A nanobody against a Lachnospiraceae response regulator

A surface rich in arginine and lysine poses a chemical problem for a binder. Opposite charges attract, but each charged group must give up some of its water to pair, and the partners must fit around the uncharged residues between them. The site studied here, on a response regulator transcription factor from Lachnospiraceae, was such a surface, and the binder was a 120-residue nanobody. All structures and binding outcomes were computed, with no measured affinities behind them.

Target sequence: MEFANNESAAFAEIMNVLQKYPDFCRYTLKGEVILSLPDLEIRPERRKICSNSHEITMTKKEFDIFYLLAVNKGRVLTYEQIYQSVWNGYATGGERTAVVYHIRNIRKKLSNIPTLSIQCVRELGYCMEVETEELQ

Starting nanobody: QVQLVETGGGLVQAGGSLRLSCAASGNTFRIYDMGWFRQAPGKQRELVAAISRTGSADYADSVKGRFTISRDNTKGSVYLQMNSLKPEDTAVYYCAADAAGDLDEDVEYWGRGTQVTVSS

Residues were numbered sequentially along each chain, without an antibody numbering scheme. The target presented Tyr79, Arg96, Val100, Arg104, Arg107 and Lys108 from helices, Tyr126 from a strand, and Ser111 and Arg122 from loops. The nanobody met them with all three binding loops, CDR1, CDR2 and an acidic CDR3. Each mutant carried one substitution in the nanobody and was compared with the running best, initially the starting design.

Ala100Ser, in CDR3, greatly reduced predicted binding. The alanine had packed against the target's Val100 and Arg104 while its backbone hydrogen-bonded to Arg107 and Tyr126. The mutant could not be placed reliably on the target, so its contacts were unknown. Serine adds only a hydroxyl, which suggested that this spot had little tolerance for extra bulk or polarity.

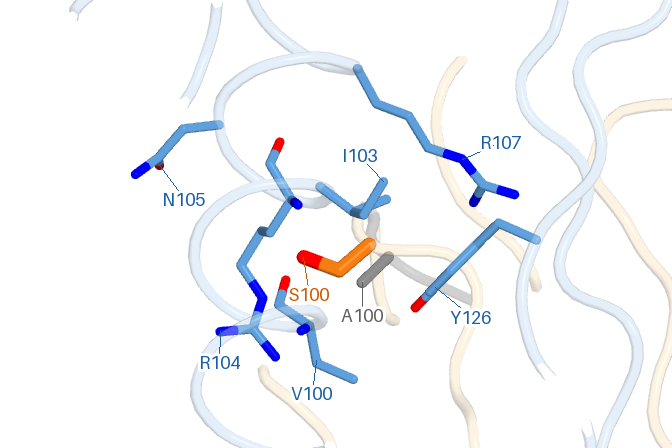
Ala100Ser overlaid on the earlier pose near target Val100, Arg104, Arg107 and Tyr126, with the old side chain gray, the new one orange and target residues blue. Each close-up shows one of several predicted models, with close polar atoms joined by dashes; the text counts only contacts that most of the models share.

Ile31Val, in CDR1, came out behind in the prediction. Isoleucine had rested against the target's Lys108 and Ser111, and the valine version gave no dependable binding geometry. Valine is one carbon shorter and may have lacked the reach to cover the greasy stem of the lysine.

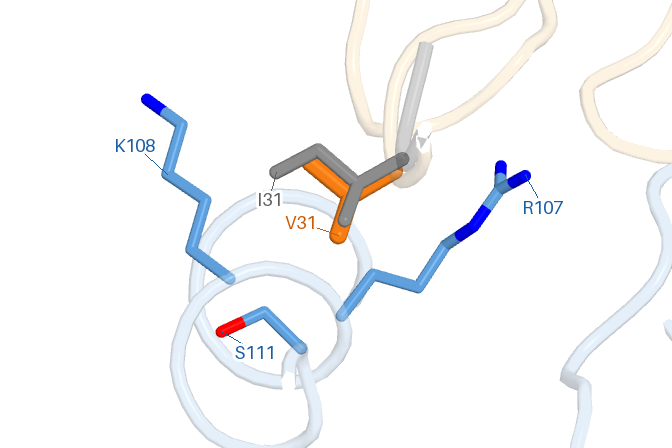
Ile31Val beside target Arg107, Lys108 and Ser111.

With Asp98Asn, in CDR3, predicted binding fell sharply. The aspartate had formed a salt bridge with the target's Arg104, whereas the mutant's placement was uncertain. Asparagine keeps nearly the same shape but is neutral, so the negative charge was probably what mattered.

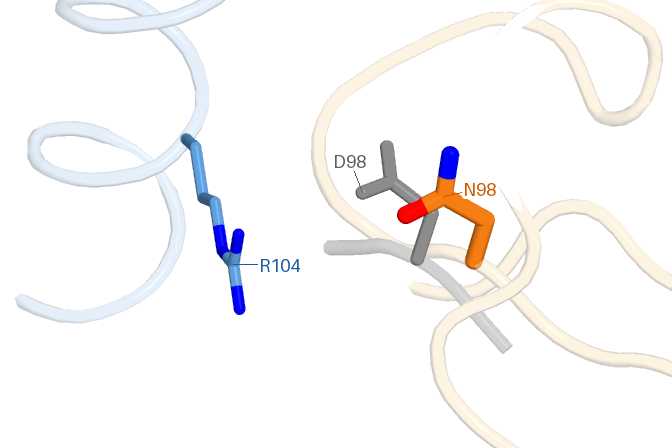
Asp98Asn beside target Arg104.

Gly101Pro, also in CDR3, came out far behind in the prediction. The glycine had only grazed the target's Arg107 and Cys120, and no trustworthy complex emerged with proline, so contacts explained little. Proline restricts the backbone and adds a ring, either of which could have disturbed a closely fitted loop.

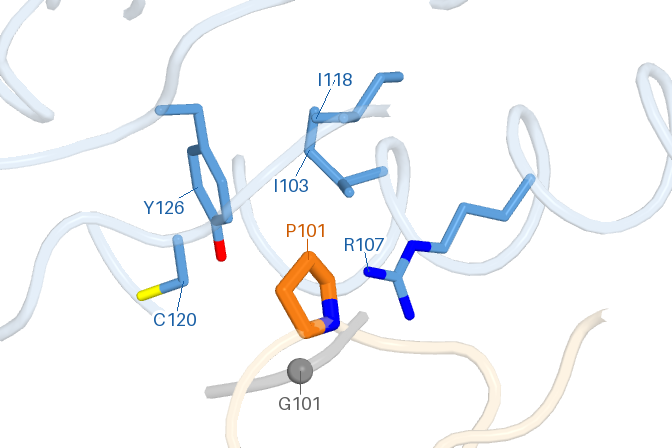
Gly101Pro among target Ile103, Arg107, Cys120 and Tyr126.

Predicted binding was reduced by Asp102Thr. This CDR3 aspartate had hydrogen-bonded to the target's Tyr79, paired with Arg96 and packed against Val100. The mutant's position on the target was unresolved. Threonine can hydrogen-bond, but it cannot form a salt bridge, which was a likely source of the loss.

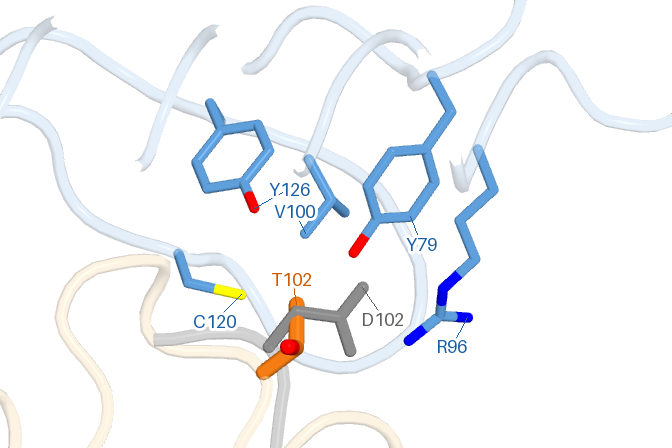
Asp102Thr near target Tyr79, Arg96 and Val100.

Asp102Tyr left the nanobody far behind in the prediction, again without a reliable pose. Like threonine, tyrosine offered a hydroxyl but no charge for the target's Arg96, and its large ring may also have crowded Tyr79 and Val100. The starting design remained the running best.

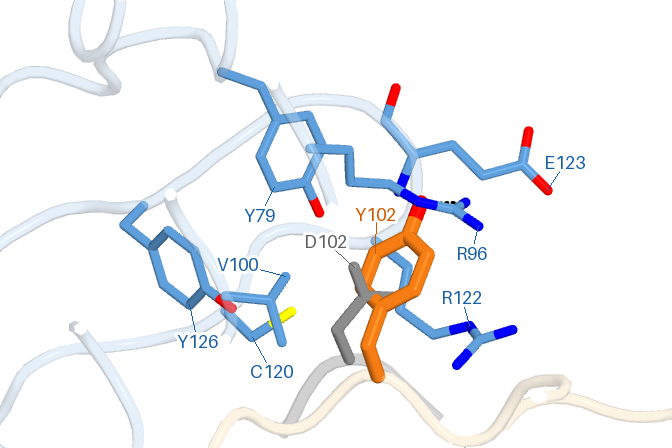
Asp102Tyr near target Tyr79, Arg96, Val100 and Tyr126.

Asp106Gly, in CDR3, improved predicted binding and became the running best. The aspartate's salt bridge with the target's Arg104 was lost, and glycine hardly reached that residue. Elsewhere, however, the nanobody's Asp102 gained packing against Cys120, and its Glu105 settled against Thr97 and Val100. Glycine may have let the loop bend into a closer fit. The bridge was perhaps expendable because the nanobody's Asp98 and Glu108 also paired with Arg104.

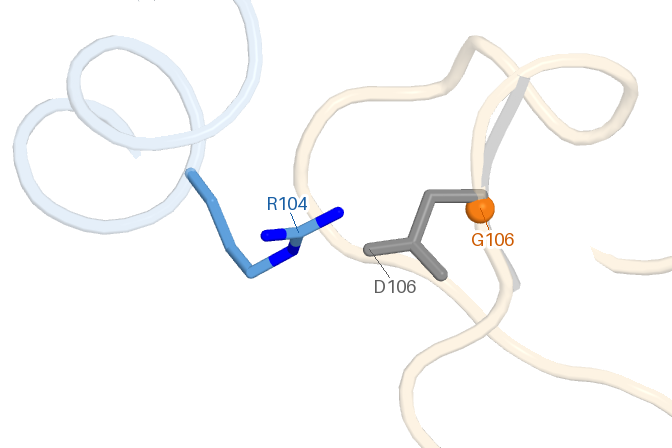
Asp106Gly beside target Arg104.

Asp102Tyr, repeated on this new background, reduced predicted binding. The aspartate had by now added the target's Cys120 to its contacts with Tyr79, Arg96 and Val100, while the tyrosine version still could not be positioned with confidence. The change at 106 had apparently not relieved the need for a compact acid at 102.

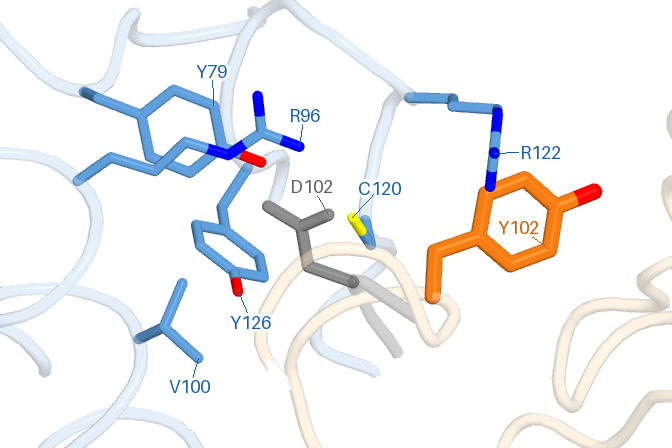
Asp102Tyr near target Tyr79, Arg96, Val100 and Cys120.

Arg53Asn, in CDR2, came out ahead in the prediction and joined Gly106 in the running best. The arginine had held its positive charge close to the target's Arg107, whereas asparagine only brushed Arg107, Ile118 and Gln119. Relief of like-charge repulsion was the simplest explanation. Other contacts shifted too. The nanobody's Arg30 recovered a hydrogen bond to the backbone of Ser111, seen earlier in the starting design, and the backbone of its Ile31 gained one to Arg107, while that of Ala100 lost its own to Arg107.

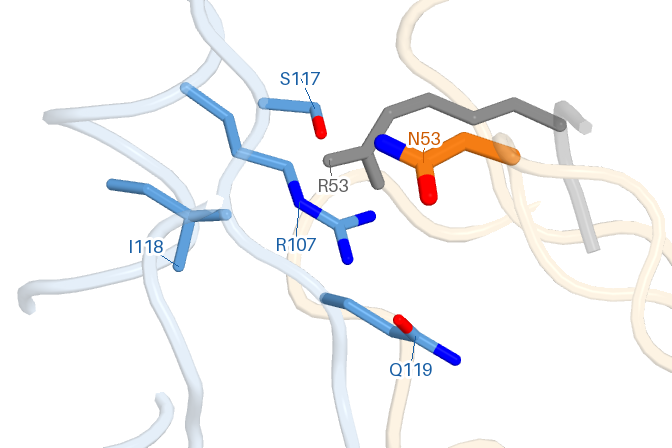
Arg53Asn near target Arg107, Ile118 and Gln119.

Ala100Ile brought a large drop in predicted binding. The alanine had still been packed against the target's Val100 and Arg104, with its backbone bonded to Tyr126, and no credible pose was found for isoleucine. Since a nonpolar replacement fared badly just as serine had, limited room seemed a better explanation than polarity alone.

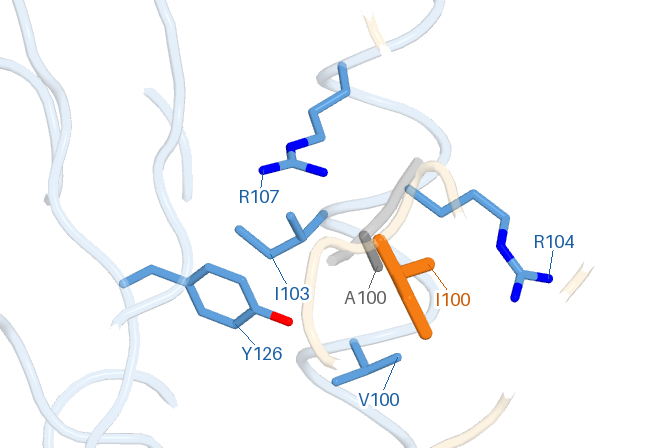
Ala100Ile among target Val100, Ile103, Arg104 and Tyr126.

Ala100Met likewise came out far behind in the prediction, and its contacts could not be established. Methionine is unbranched and flexible, yet that did not make it a substitute for alanine against the target's Val100 and Arg104. Every replacement tried here was larger than alanine, consistent with a space suited to a methyl group.

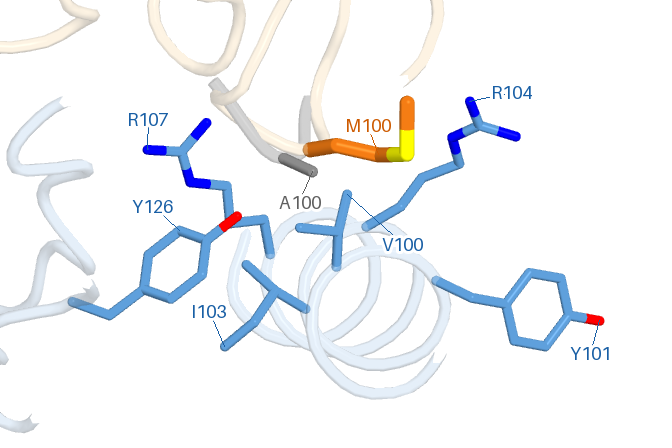
Ala100Met among target Val100, Ile103, Arg104 and Tyr126.

For Gly101Lys, predicted binding was greatly reduced. The glycine's slight contact with the target's Arg107 and Cys120 gave way to a complex too uncertain to interpret. A positive charge near Arg107 may have hurt, but neutral proline had also done badly. A need for glycine's small size or backbone freedom would account for both results.

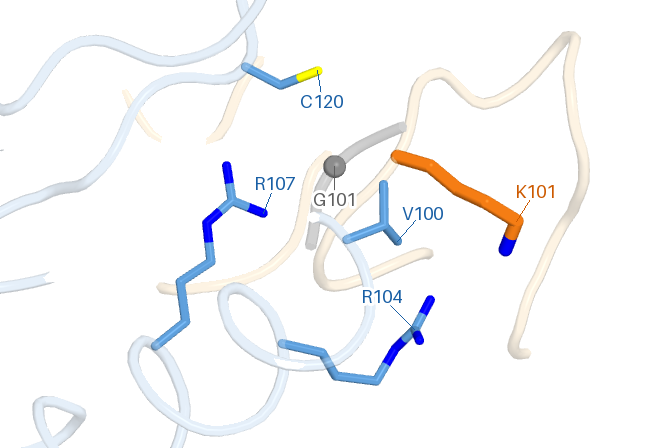
Gly101Lys near target Val100, Arg104, Arg107 and Cys120.

Asp104Glu, in CDR3, improved predicted binding and was carried into the running best. The aspartate, which began against the target's Arg96, had by this stage formed a salt bridge with Arg122 close to the like-charged Glu123. Glutamate kept both relationships, so the contacts did not explain the gain. Its extra methylene may have allowed a more relaxed approach to the arginine.

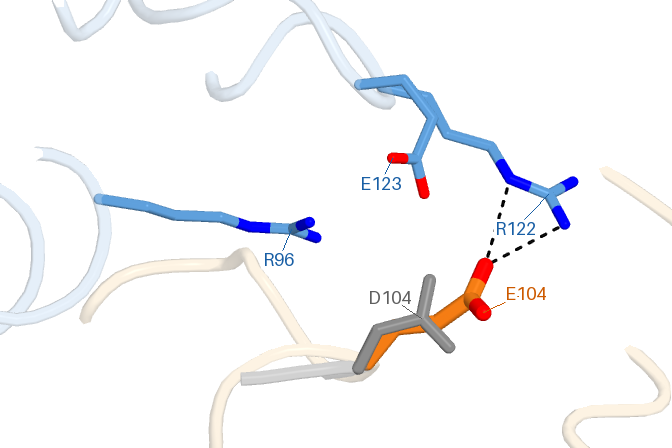
Asp104Glu near target Arg96, Arg122 and Glu123.

Gly106Ile put the mutant far behind in the prediction. Where glycine had scarcely touched the target's Arg104, isoleucine packed against Val100, but the nanobody's Glu105 lost its own packing there. Glycine had now outperformed both an acidic and a hydrophobic residue, which suggested that having no side chain at 106 let the rest of the loop seat properly.

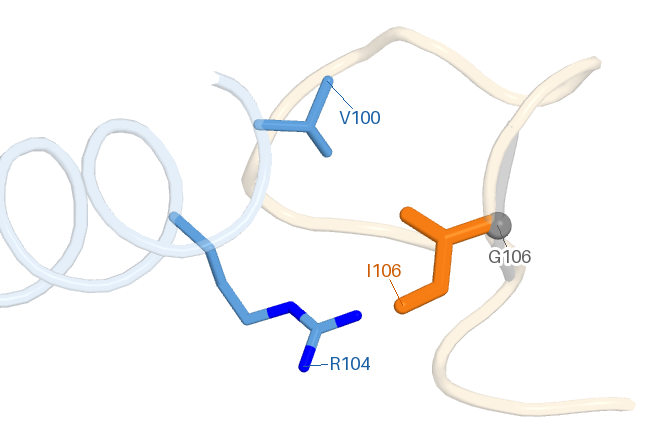
Gly106Ile near target Val100 and Arg104.

Glu105Lys, in CDR3, reduced predicted binding. The glutamate had packed against the target's Arg96, Thr97 and Val100, with a hydrogen bond to Thr97 and a salt bridge to Arg96. Lysine kept the packing and the hydrogen bond but lost the bridge, pointing to the reversed charge as the likely cost.

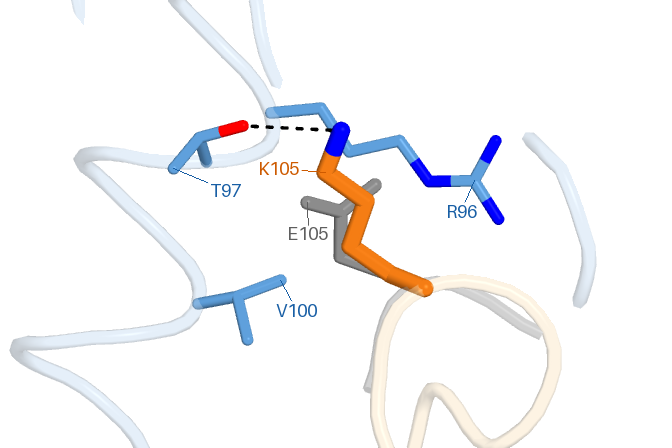
Glu105Lys beside target Arg96, Thr97 and Val100.

The best design overall combined Arg53Asn, Asp104Glu and Asp106Gly. It came out far ahead of the starting nanobody in the prediction, although its modelled interface was only moderately confident. In that model, CDR2 residues Ser52, Asn53 and Thr54 all hydrogen-bonded to the target's Gln119.

Final nanobody: QVQLVETGGGLVQAGGSLRLSCAASGNTFRIYDMGWFRQAPGKQRELVAAISNTGSADYADSVKGRFTISRDNTKGSVYLQMNSLKPEDTAVYYCAADAAGDLEEGVEYWGRGTQVTVSS

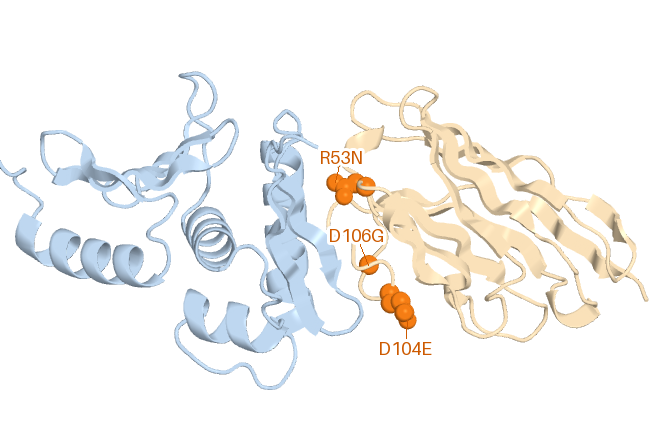
The whole final complex, with the target pale blue, the nanobody pale orange and the side chains that differed from the start as orange spheres.

Taken together, the predictions favored a binder with well-placed acids on a closely fitting CDR3. Those acids were Asp98 for the target's Arg104, Asp102 for Tyr79 and Arg96, Glu105 for Arg96, and Glu104, in preference to aspartate, for Arg122. The nanobody's Asp33, Asp58 and Glu108 also formed salt bridges, to Arg107, Arg122 and the Arg104 and Lys108 pair respectively, but were never varied. Between the charges, the predictions favored alanine at binder position 100, glycine at 101 and 106, isoleucine at 31 against the target's Lys108, and a neutral polar residue at 53 facing Gln119. The changes to avoid were added bulk at 100, 101 or 106, a shorter side chain at 31, loss of the acid at 98 or 102, and positive charge beside the target's Arg96 or Arg107.